# Antibody substitutions at an interface with ParE

The target is the plasmid stabilization system protein ParE from Hyphomicrobiales: MVQVTVAATADADTASILSDLETKAGKATAARYNSLFESVYDRLADYPDSGPLRQALGPNIRIGIVPPYIIIYRHVAADDTVTILRIVHGRREIASRLLGDRS

The starting antibody Fv has a heavy chain (HC) and a light chain (LC), each numbered sequentially: VH: QVQLVQSGAEVKKPGSSVKVSCKASGGSYDLYVVSWVRQAPGQGLEYLGWIYPGNDQTKYNEKFKGRVTITADKSTSTAYMELSSLRSEDTAVYYCAREDLFEFFSARFEYWGQGTMVTVSS VL: DVVMTQSPLSLPVTLGQPASISCRSSQSLLSSRGINRLYWFQQRPGQSPRRLIYKASNRDSGVPDRFSGSGSGTDFTLKISRVEAEDVGVYYCMQSFQNPLTFGQGTKLEIK

A model of the two together, with the target as the first chain:
């Protein structure tokens, strides 16, 4: 079974996003988005290659979408792992430097 | 709304093969997973495997490895399950089921076909 | 393989009364993300299975609120608060934690 882990960078992104949503739209909206992110993670445990590749961001980098957000993840088949690397707003410039040297 | 229509009932001899089709109307032909499940008469449900037509990735129940092949034709929104070296124990209703990947809160076996009876007898 | 054990296998119920179906797995179905990978299906006589509950407690769209799922880890329950005639059929639990996916034996619900 594929293991899905959330990198510290993506945890920080999530915390920032949910805090902003709570302030602007309330607790219920923030909880709904958290549930949507978790639903995507659970689906990736079953279908890790279902997200389209984004090779410009690095090897094995794929995306999931929870509008307006983009979930950037990596699937390494040899390790049977999915790592959630970042969650960014869809209007944010996305480049390999966003993922850092260790992605 | 997604609807799944399966091919008609089949009667087969032991040792032969059967290929069941499952055609979808609605949805995207590369944004879903099709799974196959069977039910012997008076018995429970048994999982066979799945295909993701977007990249043709499959996963099988190892009990059937070497006998089951799941394929898809994206141009016709049709998935296929082929079971070879049939035995009398393979007599069952074969169901396809589908999960649409573009729905965030969808999960396994969201939609089901009507079932295809396959009878294996000498 | 994960073994799914349902109890009871036969469930005669008086119309309007509650019903409860137990499902136990041979190992925990709780993912590292805290999701119970457990499903409930209903199969009415002569029909294809229909999903009722996904991920232990989430009711599908169009499923009446008299159906509820609960439990975690290895022990799960499907409850019908007030059984109606249309509820006759066989109920299956299923795990999606580990390949192959496996179903319980089924619980046949009948009106007595």

All complexes here are modelled, so the binding outcomes are predictions rather than measurements.

## The HC CDR3 loop and its neighbours

The first design combines HC Asp100Glu, HC Phe104Pro and LC Arg37Asn, and it ranks worse than the start. HC Phe104 lies against ParE Leu36, Val66 and Pro67, whereas the smaller proline reaches only Leu36. LC Asn37 touches ParE Met1 but cannot replace the arginine's salt bridges to ParE Asp42 and Asp46. Either loss could matter, and the start remains the current lead.

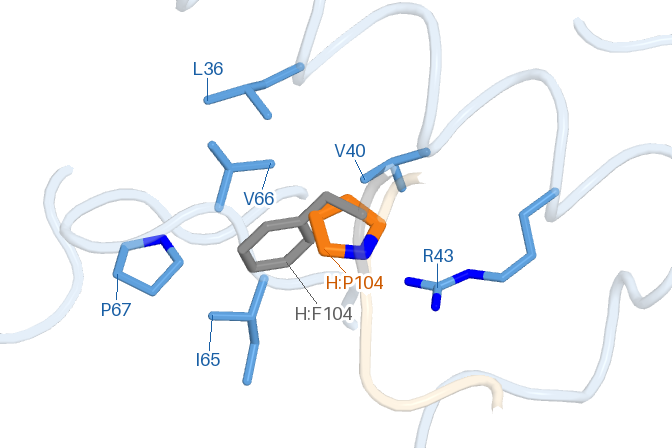
HC Phe104Pro near ParE Leu36, Val66 and Pro67, with the old side chain gray, the new one orange and target residues blue. In every panel, a dashed line is a polar contact in that particular model; the description keeps to bonds found in a majority of the models.

With HC Tyr52Arg and HC Arg108Lys, predicted affinity is higher, making this design the current lead. HC Arg52 still rests on ParE Ser50, but the hydrogen bond moves from that residue's backbone to the backbone of ParE Asp49. HC Lys108 keeps the salt bridge to ParE Asp46 and adds a hydrogen bond to ParE Tyr47, a possible source of the gain.

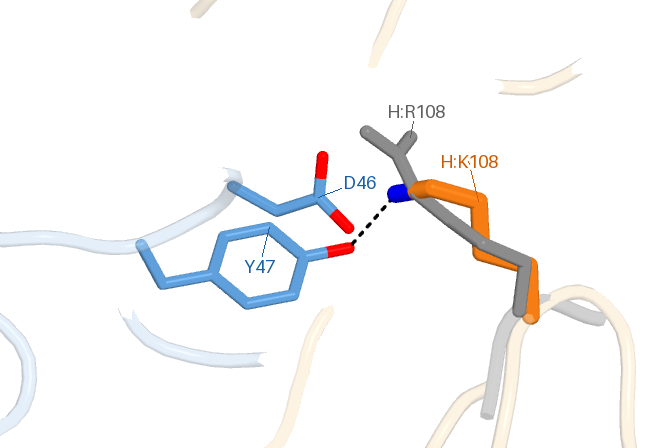
HC Arg108Lys beside ParE Asp46 and Tyr47.

HC Asp100Asn, HC Leu101Phe and LC Lys55Thr together rank far worse. In the current lead, HC Leu101 nestles against ParE Arg43 and Tyr47, while LC Lys55 pairs with ParE Asp42. The variant has no reliable pose, so crowding by the ring and loss of the charge pair are only possible explanations.

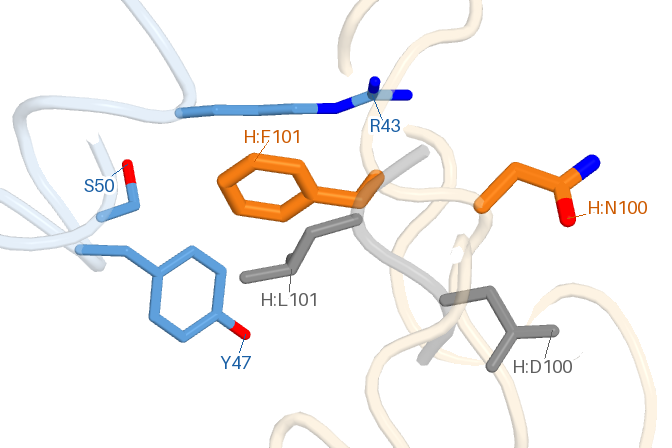
HC Leu101Phe and Asp100Asn with ParE Arg43, Tyr47 and Ser50.

A design carrying HC Trp50Tyr and LC Arg33Lys is much less likely to bind, by the model. HC Trp50 had leaned on ParE Tyr47, and LC Arg33 had formed a salt bridge with ParE Glu38. Both replacements keep their chemical class but may lack the reach, although the new complex is too uncertain to tell.

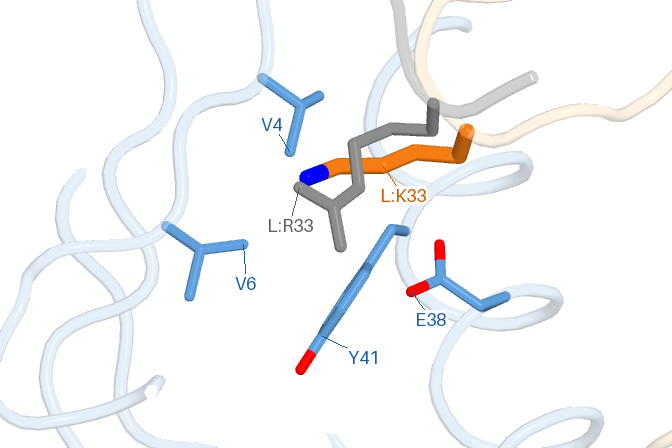
LC Arg33Lys among ParE Val4, Glu38 and Tyr41.

Pairing HC Glu99Ile with HC Phe105Tyr lowers predicted affinity sharply. Isoleucine cannot reproduce the glutamate's hydrogen bond to ParE Tyr47, and tyrosine adds a hydroxyl to a ring that sat against ParE Ser35 and Leu36. No dependable pose emerges to separate these effects.

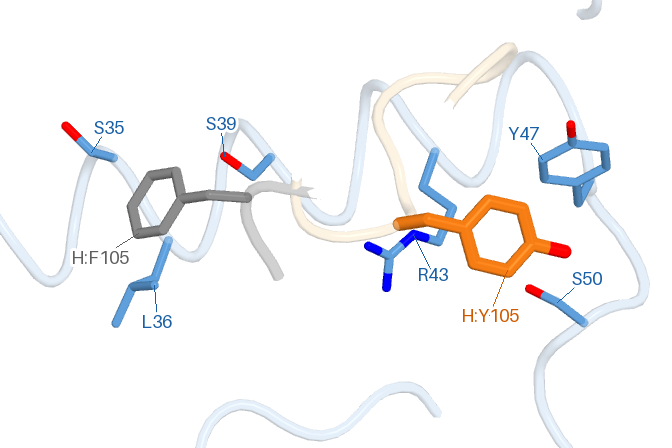
HC Phe105Tyr, overlaid on the earlier pose, near ParE Ser35, Leu36 and Ser39.

The combination of HC Glu103Pro, Phe105Tyr and Lys108Arg is expected to hurt. HC Pro103 preserves the backbone hydrogen bond to ParE Arg43, and HC Arg108 still engages ParE Asp46 and Tyr47. HC Tyr105 stays on ParE Leu36 but leaves Ser35. Since HC Glu99 even gains a salt bridge to ParE Arg43, the contacts do not readily explain the decline.

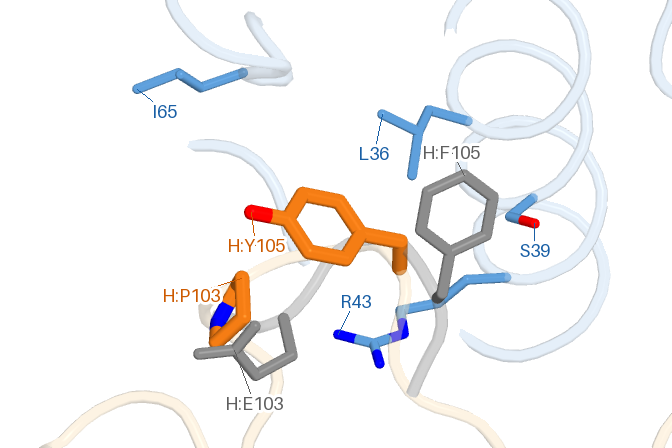
HC Phe105Tyr and Glu103Pro near ParE Leu36, Ser39 and Arg43, with the old binder overlaid on the new pose.

Next, HC Glu99Gln, Phe104Leu and Phe105Arg give a design that ranks far worse and cannot be placed with confidence. In the current lead, HC Phe104 covers a hydrophobic patch of ParE Leu36, Val40, Ile65, Val66 and Pro67, with HC Phe105 also on Leu36. A smaller side chain and a neighbouring charge may suit that surface poorly. Neutral HC Gln99 may also accept a hydrogen bond from ParE Tyr47 less readily than glutamate.

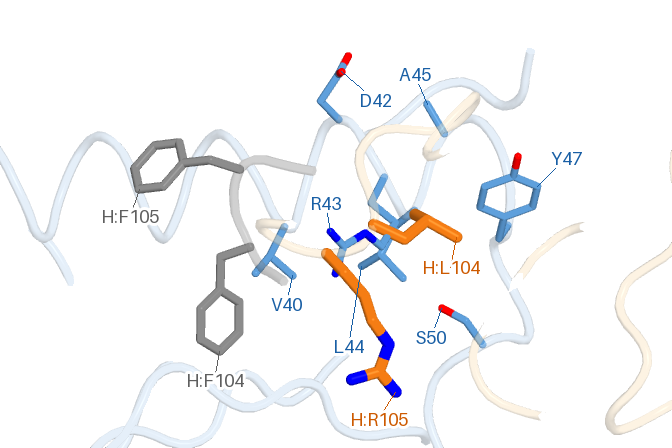
HC Phe104Leu and Phe105Arg, overlaid on the earlier pose, with ParE Val40, Arg43 and Tyr47.

## HC CDR1, HC CDR2 and the surface around ParE Tyr47

The modelled interface deteriorates greatly with HC Leu31Met, Val33Pro and Trp50Arg. HC Leu31 only grazed ParE Ser50, but HC Val33 and Trp50 both pressed against ParE Tyr47. Proline could distort the backbone, and arginine removes a broad aromatic face. Without a trustworthy pose, both remain conjecture.

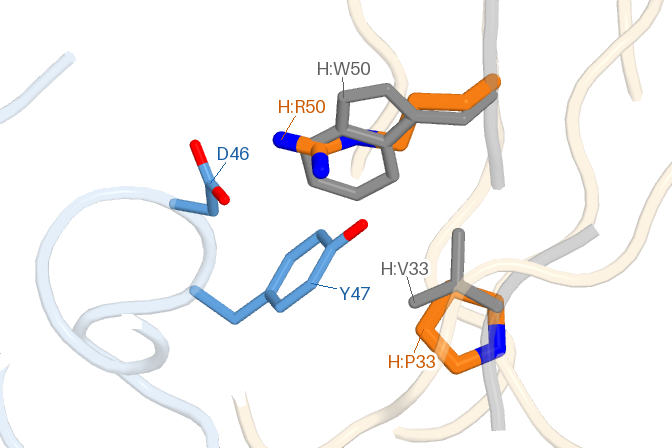
HC Trp50Arg and Val33Pro, overlaid on the earlier pose, beside ParE Asp46 and Tyr47.

HC Arg52Tyr, HC Phe102Asp and LC Ser32Asn rank better, and all enter the current lead. The restored HC Tyr52 again hydrogen-bonds to the ParE Ser50 backbone. HC Phe102 scarcely met ParE Arg43, and aspartate makes no lasting contact. Where serine merely brushed ParE Val4, the longer LC Asn32 hydrogen-bonds to that residue's backbone and lies against ParE Gln3. This reach plausibly contributes, though it is not tested alone.

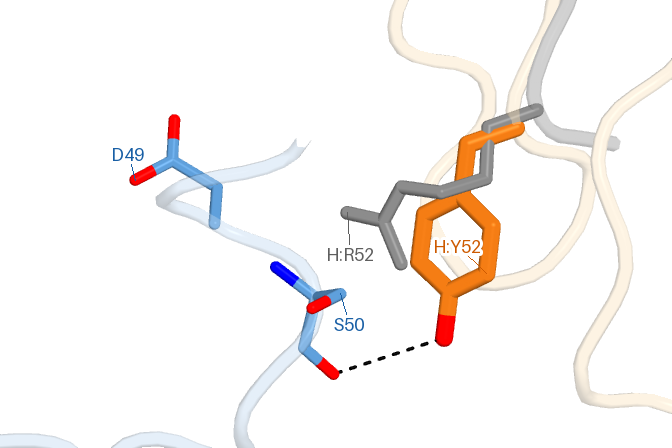
HC Arg52Tyr beside ParE Asp49 and Ser50.

Predicted affinity rises with HC Phe105Tyr, Ala107Gly and Lys108Arg, which are carried forward as the current lead. The pose shifts: HC residue 105 leaves ParE Ser35, Leu36 and Ser39 to lie across ParE Asp42, Arg43, Asp46 and Tyr47, hydrogen-bonding to Asp46. HC Arg108 keeps the lysine's polar contacts and adds packing against ParE Asp46 and Tyr47, while HC Glu103 settles on ParE Leu36 and Val66.

The same tyrosine and arginine ranked worse alongside HC Pro103, so context appears to matter. HC Gly107 makes no persistent contact, but its flexibility may let the loop rearrange.

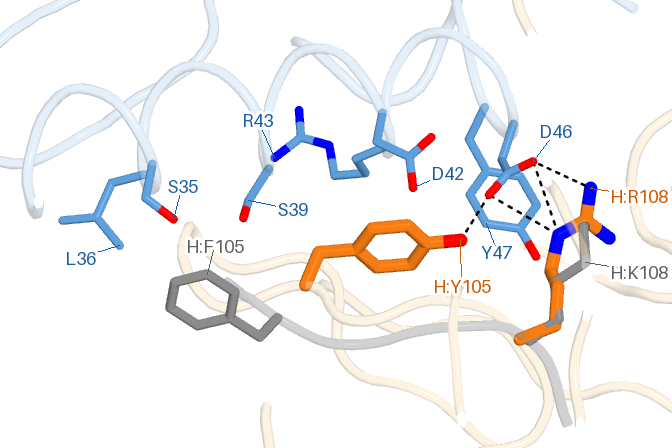
HC Phe105Tyr and Lys108Arg with ParE Leu36, Asp42, Arg43, Asp46 and Tyr47.

HC Tyr52Phe with LC Phe97Gly leaves predicted affinity about the same, and the current lead stands. HC Phe52 still touches ParE Ser50 without the hydrogen bond, and LC Gly97 gives up most of the contact with ParE Met1. Neither the hydroxyl nor the LC ring seems essential.

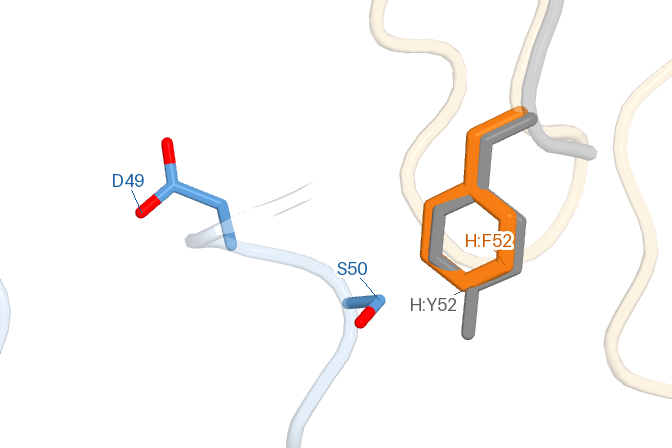
HC Tyr52Phe next to ParE Asp49 and Ser50.

When HC Tyr52Phe comes with HC Glu99Leu instead, the design ranks far worse. Leucine loses the hydrogen bond to ParE Tyr47, the pose moves, and HC Tyr105 comes away from ParE Asp42 and Arg43. Because HC Phe52 was just tolerated, the loss of glutamate is the likely cause, consistent with the earlier isoleucine and glutamine designs.

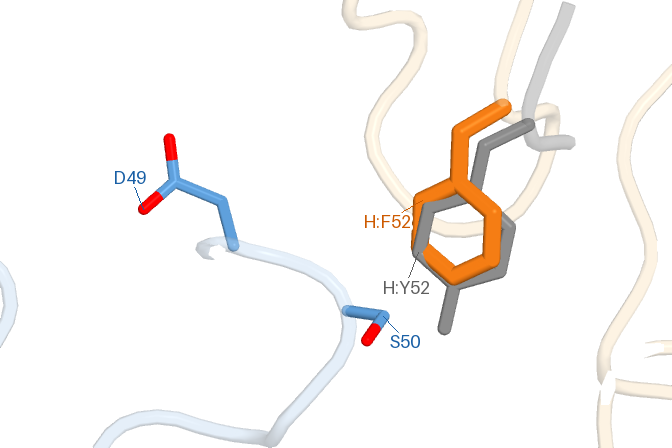
ParE Asp49 and Ser50 alongside HC Tyr52Phe.

## LC CDR1 and the flanking HC contacts

HC Asn55Lys plus LC Arg37Ile makes binding less likely, by the model. HC Asn55 hydrogen-bonded to the ParE Asp49 backbone, whereas lysine brings a positive charge near ParE Arg62 and is probably repelled. LC Ile37 still meets ParE Met1 but forfeits the salt bridges to ParE Asp42 and Asp46, as asparagine did.

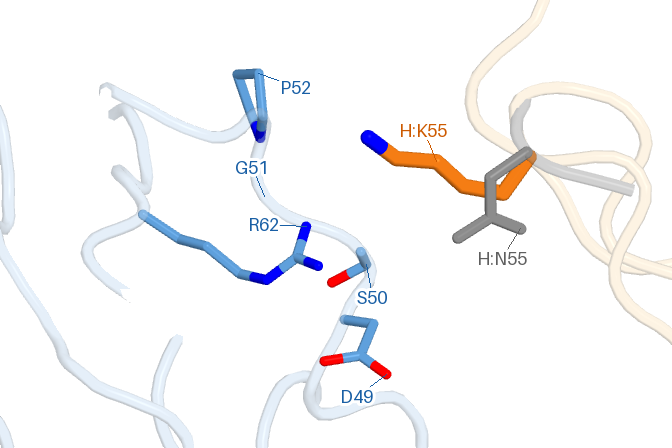
HC Asn55Lys near ParE Asp49, Pro52 and Arg62.

With HC Asn55Tyr and LC Arg33Trp, predicted affinity is much lower. HC Tyr55 trades the bond to ParE Asp49 for contact with ParE Pro52. LC Trp33 lies on ParE Val4 and Tyr41 as arginine did, but cannot form the salt bridge to ParE Glu38. Aromatic bulk apparently does not compensate for the lost polar contacts.

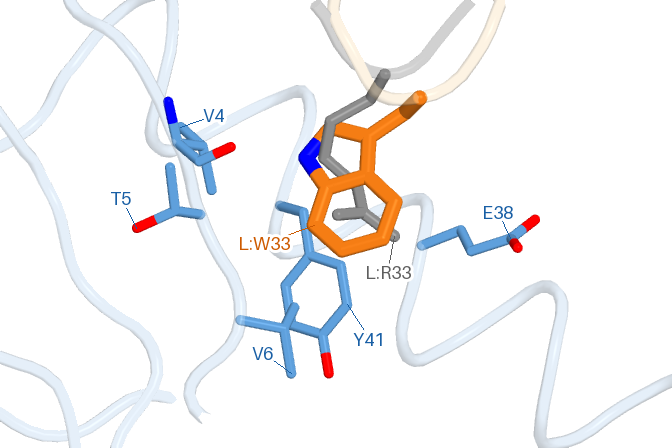
LC Arg33Trp among ParE Val4, Glu38 and Tyr41.

HC Leu101Tyr, HC Phe104Leu and LC Arg33Ile are expected to hurt severely. HC Tyr101 still touches ParE Arg43, but loses the backbone hydrogen bond to it and the contact with ParE Tyr47. HC Leu104 stays on ParE Leu36, while LC Ile33 keeps its packing without the salt bridge to ParE Glu38. HC Tyr52 and Asn55 also lose their hydrogen bonds, suggesting a disturbance that spreads.

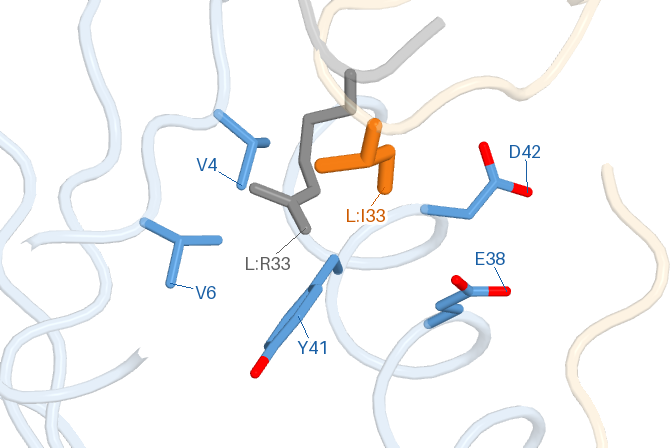
LC Arg33Ile with ParE Val4, Glu38, Tyr41 and Asp42.

A design with HC Val33Ala and LC Arg33Gln ranks worse. HC Ala33 still reaches ParE Tyr47. LC Gln33 hydrogen-bonds to the ParE Val4 backbone but no longer engages ParE Glu38 or Tyr41. Together with the lysine design, this suggests that both the charge and the shape of arginine count, though it is never replaced alone.

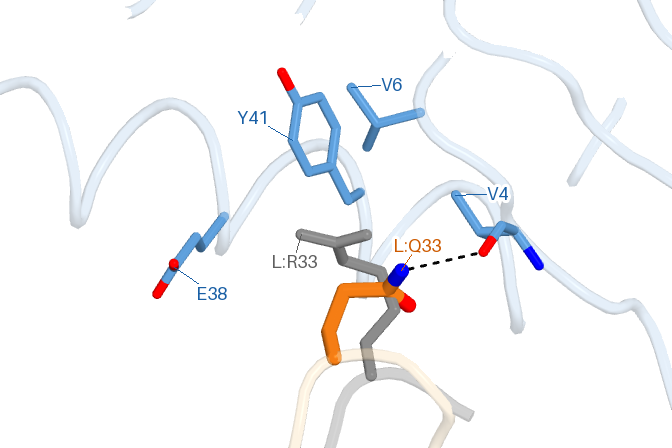
LC Arg33Gln beside ParE Val4, Glu38 and Tyr41.

## The whole interface

The best design is the one that introduced HC Phe105Tyr, Ala107Gly and Lys108Arg. It ranks far better than the start, from which it differs by HC Phe102Asp, HC Phe105Tyr, HC Ala107Gly and LC Ser32Asn.

Its sequence is: VH: QVQLVQSGAEVKKPGSSVKVSCKASGGSYDLYVVSWVRQAPGQGLEYLGWIYPGNDQTKYNEKFKGRVTITADKSTSTAYMELSSLRSEDTAVYYCAREDLDEFYSGRFEYWGQGTMVTVSS VL: DVVMTQSPLSLPVTLGQPASISCRSSQSLLSNRGINRLYWFQQRPGQSPRRLIYKASNRDSGVPDRFSGSGSGTDFTLKISRVEAEDVGVYYCMQSFQNPLTFGQGTKLEIK

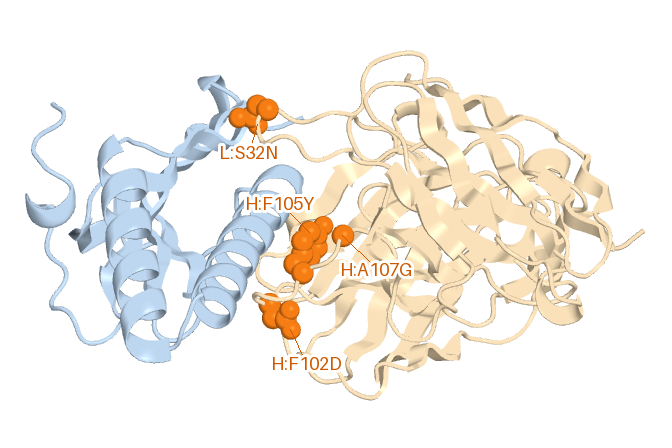
The final complex, with ParE pale blue, the binder pale orange and side chains that differ from the start as orange spheres.

Because the substitutions come in groups, preferences at single positions are inferences. Around ParE Tyr47, the predictions favor a hydrogen-bonding carboxylate at HC Glu99 amid the nonpolar surfaces of HC Val33, Trp50 and Leu101. They favor HC Tyr105 and Arg108 against ParE Asp46, in the company of flexible HC Gly107, and an aromatic HC Phe104 on ParE Leu36.

Along the acidic helix face, they favor positive side chains: LC Arg33 for ParE Glu38, LC Arg37 for ParE Asp42 and Asp46, and LC Lys55 for ParE Asp42. Small amides at HC Asn55 and LC Asn32 suit the exposed ParE backbone, while HC 52 and LC 97 appear more forgiving. The changes to avoid, by the model, are replacing HC Glu99 or Trp50, removing the LC positive charges, putting a ring at HC 101, and placing a positive charge at HC 55, near ParE Arg62.